# Replacements in a nanobody against a yippee-like protein

The target is Protein yippee-like from Poaceae, possibly a single domain of it: MAAATTPEENAAAAAAVDAITETTNRFTVNTDAAGAGPLKLDDVDGNVYSCKRCGTLLAVADDIVSKSFHCKNGKAYLFDNVVNVTVGEKEDRMTITGMYSVSDIFCVGCGEIVGWKYEAAHERSQKYKEGKFVLERYQLLGAE

The starting nanobody, numbered sequentially along its chain, is: EVQLVESGGGLVQAGGSLRLSCVASGITISDNIMAWYRQPPGNERDWVATIALKSPYYADSVKGRFTVSRDNAKNTLYLQMNSLEPEDTATYYCWDEYYGIWGQGTLVTVSS

A model of the two together, with the target as the first chain:
């Protein structure tokens, strides 16, 4: 099987809440504007990716590692970080780039599966993906 | 019509440097995950370096000596190889992860 596995092939329950809490706090802490400090609305509004179904913020453009993923349902983006998701059970997935342990991720606003998290990569060439997230583009509102 | 073409290989003395190029045609590589692999004589291909949108990643054996980069205007991927050692002798291939395509390879021979 050559392509990366899609979320539809995996049904997994949400796992850890702690990562969501930390990520949410990062965004809330950066709301005050003074020079280069807090998160600015124009940057966030112009460069954000939200859940297509419910509008929940999921990611920002500055966290994009690659726009060149694709899966069964089309394009997908690799991000250093995403917010407002729950993480499902780990499962092994074989792809054209080797074996991975992945967890499906679900929007906290509506429960829709929106992508997956790379928990581990077997191939040395693919270790850079560990801890990173894939969001399927068709699940997102935001700039191409 | 889609192809990757490597160049810049050759014979170099240990401690020397070479810069490899991989020119893409039929595709735009600026957003793609691109990688360099090498195949030493009589051995399997081994991963060398990867570049994503901005960030490079390296095999431990080449960290600090090799630098991967790309020039979007020239649609070209580069591998700068410094402090070359005889064990770096191999045919070097560039690879595009999105399309799953390989170049034809360029031979690097490092003599002691």
């Amino acid at each position: 099987m050559a392509a990366a596995t899609t979320p539809e092939e995996n049904a997994a329950a949400a796992a850890a809440v702690d990562a969501i809490t930390e990520t949410t706090n990062r965004f809330t802490v950066n709301t005050d504007a003074a020079g280069a400090g807090p998160l600015k609305l124009d940057d966030v509004d112009g460069n954000v990716y939200s859940c297509k179904r419910c509008g929940t913020l999921l990611a920002v453009a500055d966290d994009i590692v690659s726009k060149s993923f694709h899966c069964k349902n089309g394009k997908a983006y690799l991000f250093d970080n995403v917010v407002n998701v729950t993480v499902g059970e780990k499962e092994d997935r074989m792809t054209i780039t080797g074996m991975y342990s992945v967890s499906d991720i679900f929007c906290v606003g509506c429960g829709e599966i929106v992508g997956w998290k790379y928990e581990a990569a077997h191939e040395r060439s693919q270790k850079y993906k560990e801890g990173k997230f894939v969001l399927e583009r068709y699940q997102l509102l935001g700039a191409e | 019509e889609v192809q990757l073409v490597e160049s810049g290989g050759g014979l170099v003395q240990a401690g020397g440097s070479l810069r490899l190029s991989c020119v893409a045609s039929g595709i735009t590589i600026s957003d793609n995950i691109m990688a360099w692999y090498r195949q030493p004589p009589g051995n399997e291909r081994d991963w060398v370096a990867t570049i994503a949108l901005k960030s490079p990643y390296y095999a431990d054996s080449v960290k600090g000596r090799f630098t991967v980069s790309r020039d979007n205007a020239k649609n070209t991927l580069y591998l700068q190889m410094n402090s070359l050692e005889p064990e770096d002798t191999a045919t070097y291939y560039c690879w595009d992860e999105y399309y799953g395509i390989w170049g034809q390879g360029t031979l690097v021979t490092v003599s002691s």

All structures and effects described here come from computational prediction, not from measurement.

## 1. I33V, L53F, W95F

Consider I33V, L53F and W95F, which together are predicted to bind far worse than the starting design, our first reference. In that design, Ile33 of the CDR1 loop rests against target Ser66 and Phe69, and Trp95 of CDR3 against target Thr97. Leu53 of CDR2 touches target Ile64 and forms a backbone hydrogen bond with Val65. The variant has no reliable pose. All three side chains remain hydrophobic, which suggests that shape matters too.

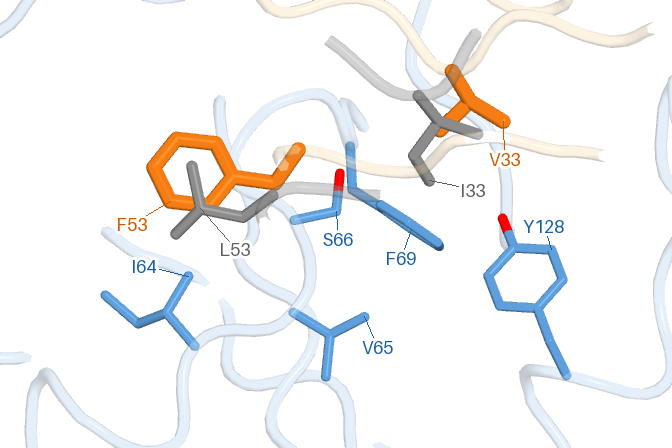
I33V and L53F near target Ile64, Val65, Ser66 and Phe69, with old side chains gray, new ones orange and target residues blue. Only one of the repeated predictions is pictured each time, with dashes for its possible hydrogen bonds; the text counts only contacts that most of the models share.

## 2. N32Y, L53I, A59P

If N32Y, L53I and A59P go ahead, the reference is expected to remain the better binder. Tyr32 touches target Ser68 but lacks the hydrogen bond Asn32 makes to it, a plausible cost. Ile53 keeps the backbone bond while leaning on target Val65 and Ser66. Position 59 only grazes target Arg124 either way. The pose shifts, and Lys54 gains a hydrogen bond to the backbone of target Asp62.

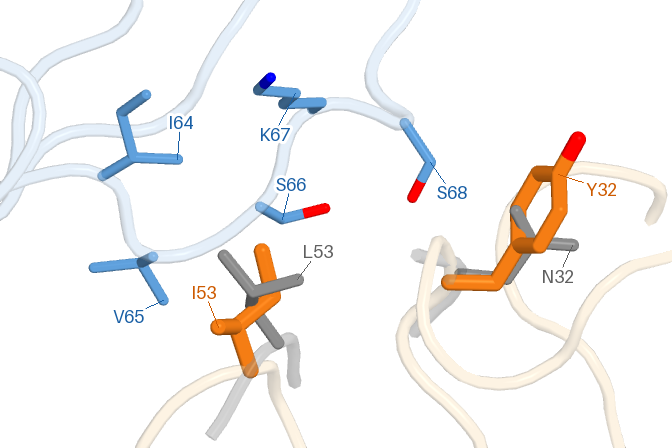
L53I and N32Y beside target Ile64 through Ser68.

## 3. L53I, E97Q, Y98L

Here's what L53I, E97Q and Y98L do to this binder: they sharply lower predicted affinity. In the reference's CDR3, Glu97 touches target Thr97 and forms a salt bridge with Lys129, while Tyr98 lies against target Ser68 and His70. Losing the charge, the ring or both may explain why no dependable pose emerges.

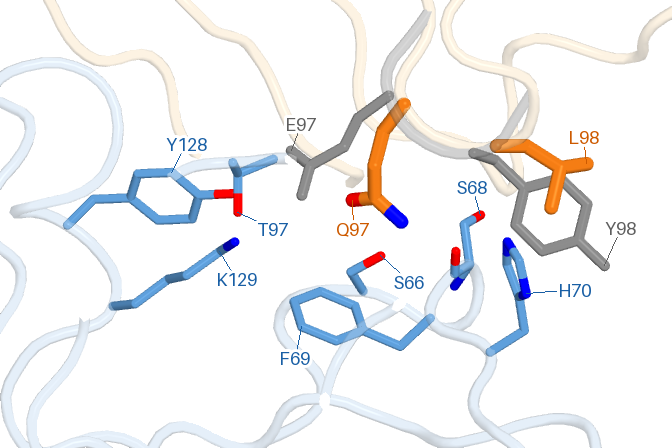
E97Q and Y98L, laid onto the reference pose, near target Ser68, His70, Thr97 and Lys129.

## 4. N32D, I33L, L53I

Should the binder carry N32D, I33L and L53I, its predicted affinity falls. Asp32 only brushes target Ser68, without a hydrogen bond. Leu33 trades target Phe69 for Tyr128 and bonds to Ser68 through its backbone, while Ile53 holds on to target Val65. Lys54 gains a salt bridge with target Asp62, but Thr50 and Glu97 lose their packing against target Tyr128 and Thr97, and the losses apparently dominate.

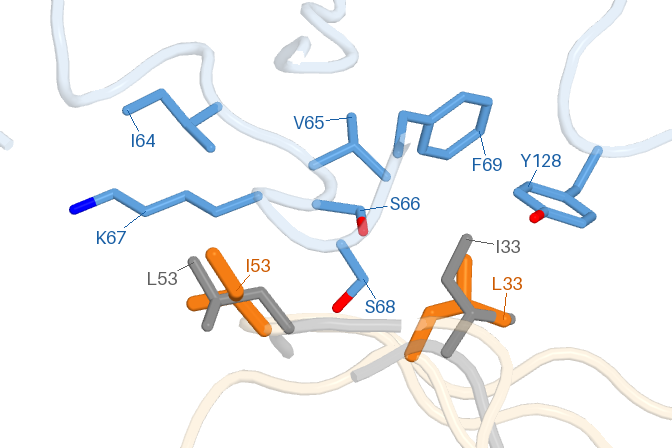
I33L and L53I near target Val65, Ser68, Phe69 and Tyr128.

## 5. N32D, M34V, L53I

For N32D, M34V and L53I against this target, the prediction is favorable, and this variant becomes the reference. Asp32 keeps the hydrogen bond to target Ser68, and Ile53 settles against target Val65 and Ser66. Neighboring Asp31 gains backbone hydrogen bonds to target Ser66 and Lys67, suggesting a closer fit along this loop.

Position 34 makes no lasting contact before or after. Yet variant 4 shares the other two replacements, so adding Val34, keeping Ile33, or both must separate the outcomes.

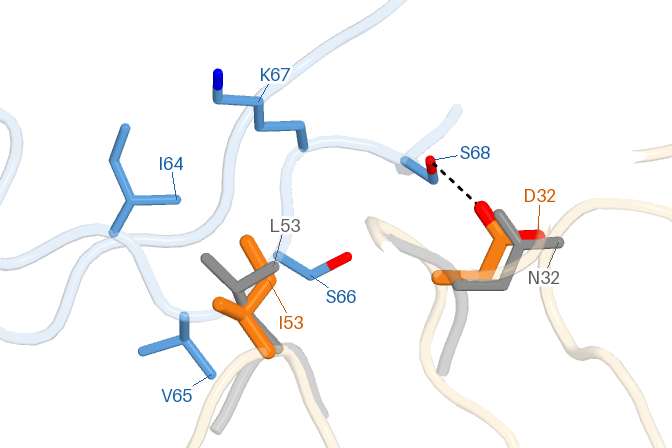
L53I and N32D beside target Ile64 through Ser68.

## 6. D31V, E97I, Y98L

Consider D31V, E97I and Y98L, which greatly worsen modelled binding and leave no convincing pose. In the reference, Asp31 lies along target Ser66 and Lys67, and Glu97 pairs with target Lys129. Tyr98 now spans target Ser68, Phe69, His70 and Lys75. Three aliphatic side chains probably suit this largely polar surface poorly.

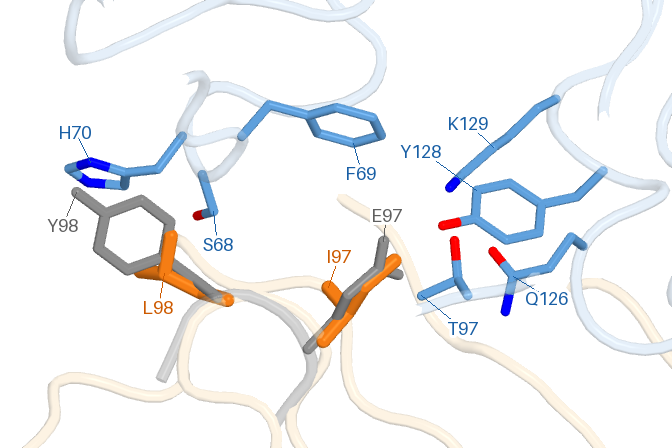
Y98L and E97I near target Ser68, His70, Thr97 and Lys129.

## 7. D32L, I53M, Y57W

If D32L, I53M and Y57W go ahead, the reference stays the better predicted binder. Trp57 keeps Tyr57's contact with target Tyr128, Met53 adds target Ile64, and Lys54 gains a salt bridge with target Asp80. However, the Leu32 side chain cannot hydrogen-bond to target Ser68, and Asp31 and Tyr98 lose backbone bonds to target Lys67 and His70. The new contacts seem not to repay those bonds.

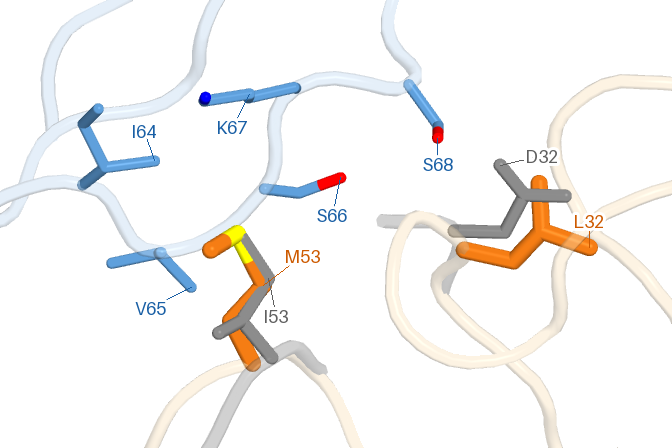
I53M and D32L beside target Ile64 through Ser68.

## 8. I33Y, I53M, Y98L

Here's what I33Y, I53M and Y98L do: they lower computed affinity steeply, with no trustworthy pose. Met53 is compatible with docking in variant 7, so suspicion falls on the others. Tyrosine may crowd Ile33's place among target Ser66, Phe69 and Tyr128, and leucine lacks Tyr98's broad ring.

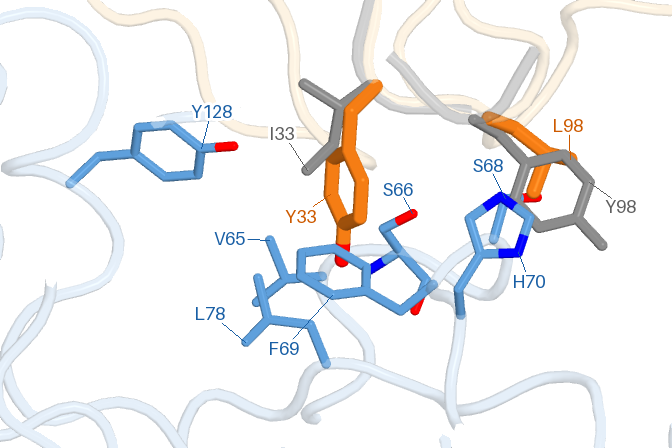
Y98L and I33Y, laid onto the reference pose, near target Ser66, Phe69, His70 and Tyr128.

## 9. D32Y, I33N, Y57L

Should the binder carry D32Y, I33N and Y57L, its affinity is expected to fall a long way. Its placement becomes uncertain, so only the old contacts offer clues. Ile33 and Tyr57 both touch target Tyr128, whose ring may be poorly served by a polar asparagine and a smaller leucine. Asp32's bond to target Ser68 is also at risk.

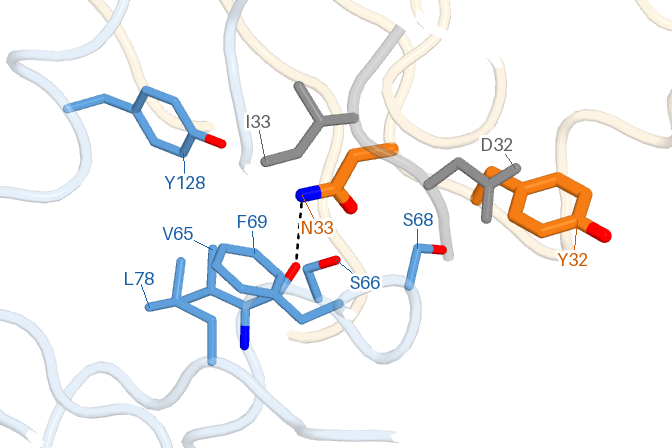
I33N and D32Y near target Ser66, Ser68, Phe69 and Tyr128.

## 10. D32Y, A52E, Y57F

For D32Y, A52E and Y57F, the prediction is strongly unfavorable, without a settled pose. Little Ala52 sits against target Val65, where a long, charged glutamate probably fits badly. The other replacements remove the carboxylate that bonds to target Ser68 and the hydroxyl of the ring touching Tyr128, so the blame may be shared.

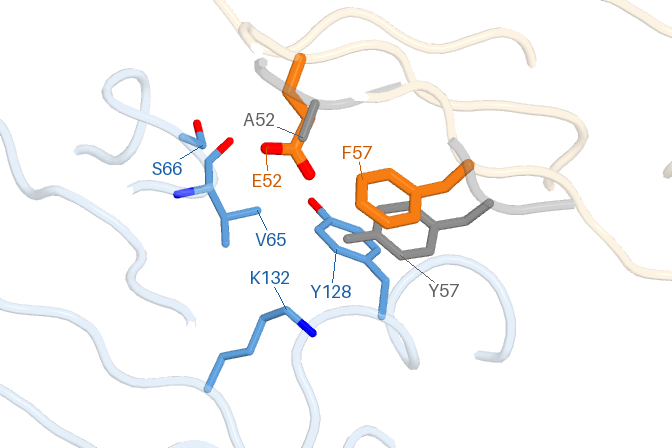
Y57F and A52E near target Val65, Ser66, Tyr128 and Lys132.

## 11. A52L, Y57W, E97Y

Consider A52L, Y57W and E97Y, which make predicted binding much worse and the pose unreliable. Trp57 still reaches target Tyr128 in variant 7, making the others likelier causes. Leu52 may be too bulky beside target Val65, and Tyr97 cannot reproduce the salt bridge to target Lys129.

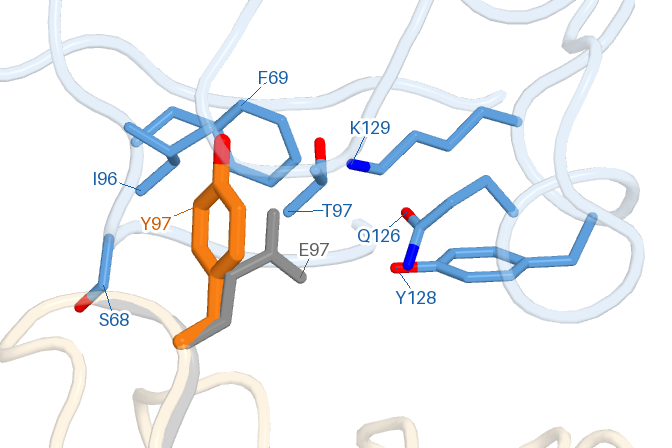
E97Y, laid onto the reference pose, near target Thr97, Tyr128 and Lys129.

## 12. I33A, I53L, Y57F

If I33A, I53L and Y57F go ahead, the reference is predicted to be by far the better binder. Ala33 makes a backbone bond to target Ser68 but gives up Ile33's packing against target Ser66, Phe69 and Tyr128. Asp31 and Asp32 lose hydrogen bonds to target Ser66 and Ser68. Leu53 touches more of that loop and Phe57 still meets target Tyr128, so an underfilled position 33 is a reasonable suspect.

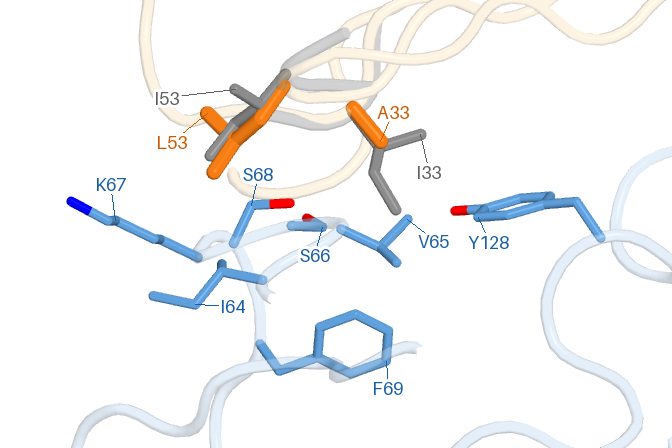
I53L and I33A near target Ile64 through Phe69 and Tyr128.

## 13. I33L, I53L, Y98L

Here's what I33L, I53L and Y98L do: they cut modelled affinity severely. Of Tyr98's target partners, Leu98 retains only Ser68. Leu33 loses target Phe69, and Leu53 moves its packing to target Ile64. The pose shifts and Asp31 lets go of target Ser66 and Lys67, consistent with a loosened grip along the whole loop.

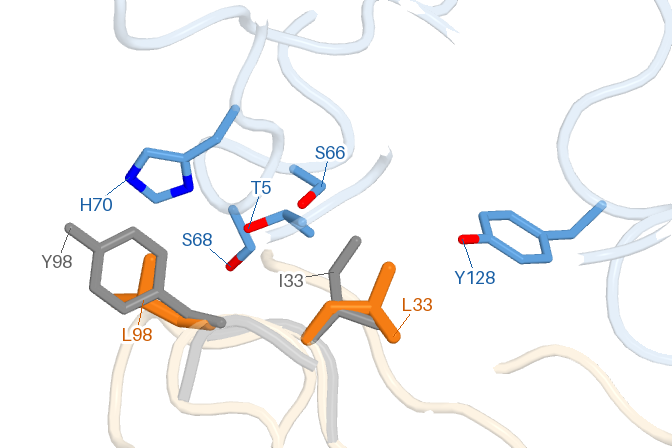
Y98L and I33L, with the reference laid onto the new pose, near target Ser66, Ser68, His70 and Tyr128.

## 14. I33E, I53Y, E97L

Should the binder carry I33E, I53Y and E97L, its predicted affinity drops sharply, and no clear pose is found. Judging from the reference, Glu33 would put a charge beside target Phe69 and Tyr128, while Leu97 removes one that target Lys129 can use. Tyr53 may also be oversized for Ile53's place against target Val65.

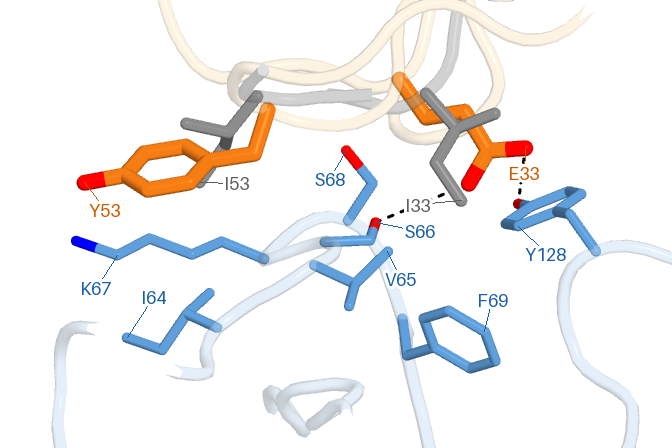
I33E and I53Y near target Val65, Ser66, Phe69 and Tyr128.

## 15. D32M, Y57I, E97R

For D32M, Y57I and E97R, the computed effect is highly unfavorable, with the pose unresolved. Arg97 reverses the charge facing target Lys129, probably turning attraction into repulsion. The binder also gives up Asp32's carboxylate at target Ser68 and Tyr57's ring at target Tyr128.

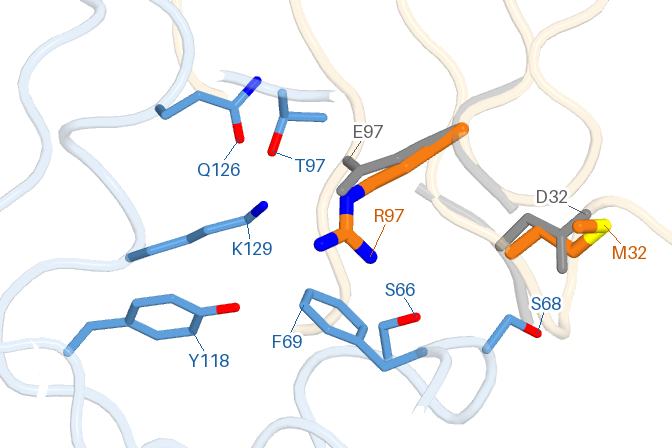
E97R and D32M, laid onto the reference pose, near target Ser68, Thr97 and Lys129.

## 16. T28D, I33L, P56G

Consider T28D, I33L and P56G, which greatly improve predicted binding and are carried forward as the new reference. Leu33 keeps Ile33's target partners, Ser66, Phe69 and Tyr128, whereas in variants 4 and 13 it misses Phe69. Lys54 gains a salt bridge with target Asp62.

Positions 28 and 56 make no persistent target contact before or after. Exchanging rigid proline for flexible glycine might help CDR2 position Lys54, but the same bridge appears in variant 4. The contacts do not fully explain so large a gain, and no single replacement can take the credit.

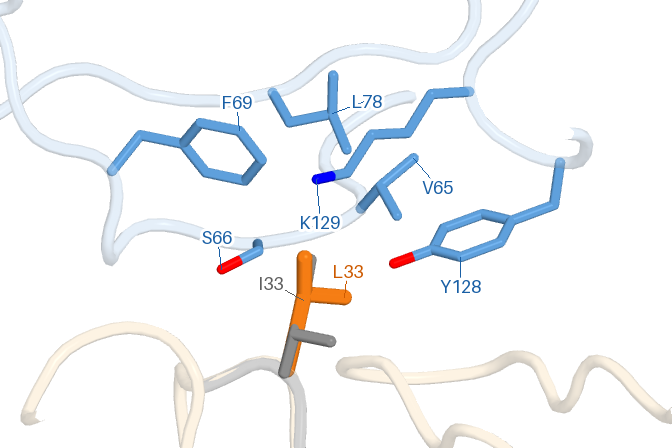
I33L near target Ser66, Phe69, Leu78 and Tyr128.

## 17. D32L, T50N, E97D

If D32L, T50N and E97D go ahead, the reference is expected to bind far better. The variant lacks a credible pose. Asp97 keeps Glu97's charge but may be too short to reach target Lys129. That remains a guess, since Leu32 also forfeits the bond to target Ser68 and Asn50 alters a contact with target Tyr128.

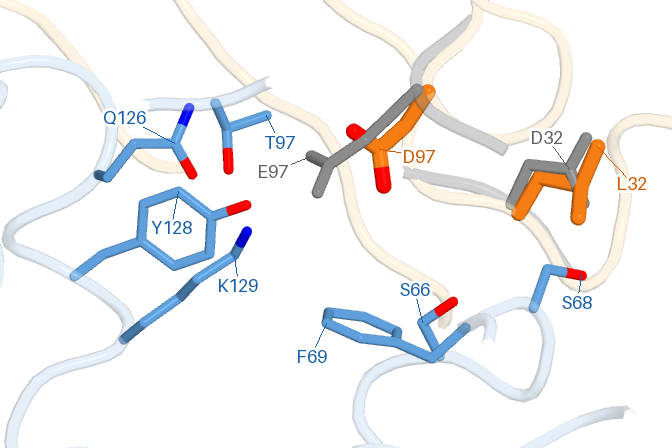
E97D and D32L, laid onto the reference pose, near target Ser68, Thr97 and Lys129.

## 18. L33H, K54R, Y98V

Here's what L33H, K54R and Y98V do: they lower predicted affinity greatly and leave the pose in doubt. Arg54 preserves the charge that pairs with target Asp62, so it looks the mildest change. His33 brings polarity to Leu33's place by target Phe69 and Tyr128, and Val98 is probably too small to cover Tyr98's patch around target His70.

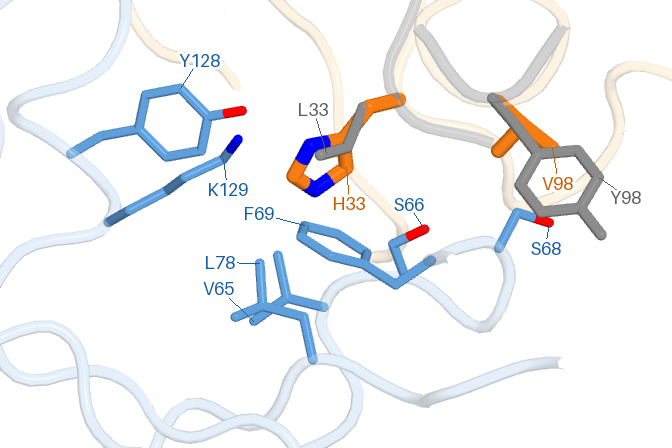
L33H and Y98V, laid onto the reference pose, near target Ser66, Ser68, Phe69 and Tyr128.

## What this target wants from a binder

The best design is variant 16, which has a confidently modelled interface and is predicted to bind far better than the start. It carries T28D, N32D, I33L, M34V, L53I and P56G.

Its sequence is: EVQLVESGGGLVQAGGSLRLSCVASGIDISDDLVAWYRQPPGNERDWVATIAIKSGYYADSVKGRFTVSRDNAKNTLYLQMNSLEPEDTATYYCWDEYYGIWGQGTLVTVSS

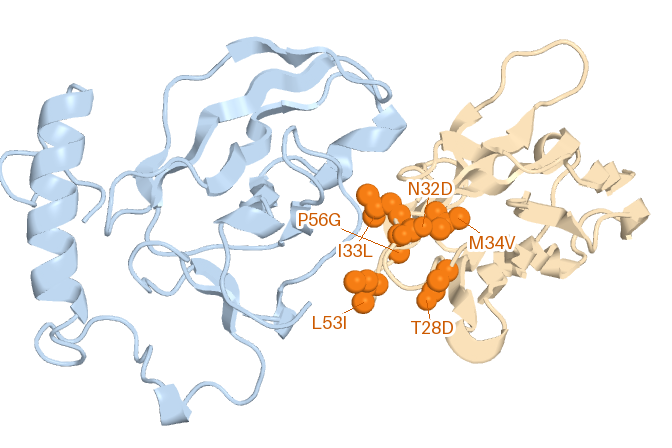
The final complex, with the target pale blue, the binder pale orange and side chains that differ from the start as orange spheres.

Because replacements always come in groups, the preferences at single positions are inferences. The predictions favor a binder that follows the target loop from Val65 to His70, with backbone hydrogen bonds from Asp31, Ile53 and Tyr98. Along that loop they favor a short hydrogen-bonding side chain at binder position 32, leucine or isoleucine at 33, a small residue at 52, an aliphatic one at 53 and tyrosine at 98.

Beyond the loop, they favor keeping Thr50 and Tyr57 against target Tyr128, Trp47 against target Ser125, and Trp95 against target Thr97. Complementary charges complete the interface, with binder Asp46, Lys54 and Glu97 meeting target Arg124, Asp62 and Lys129, respectively.

Both predicted gains combine conservative changes at the interface with changes just outside it. The predictions argue against replacing Glu97, Tyr98 or Tyr57, enlarging Ala52, putting a bulky or hydrophobic residue at 32, or making 33 smaller, polar or aromatic.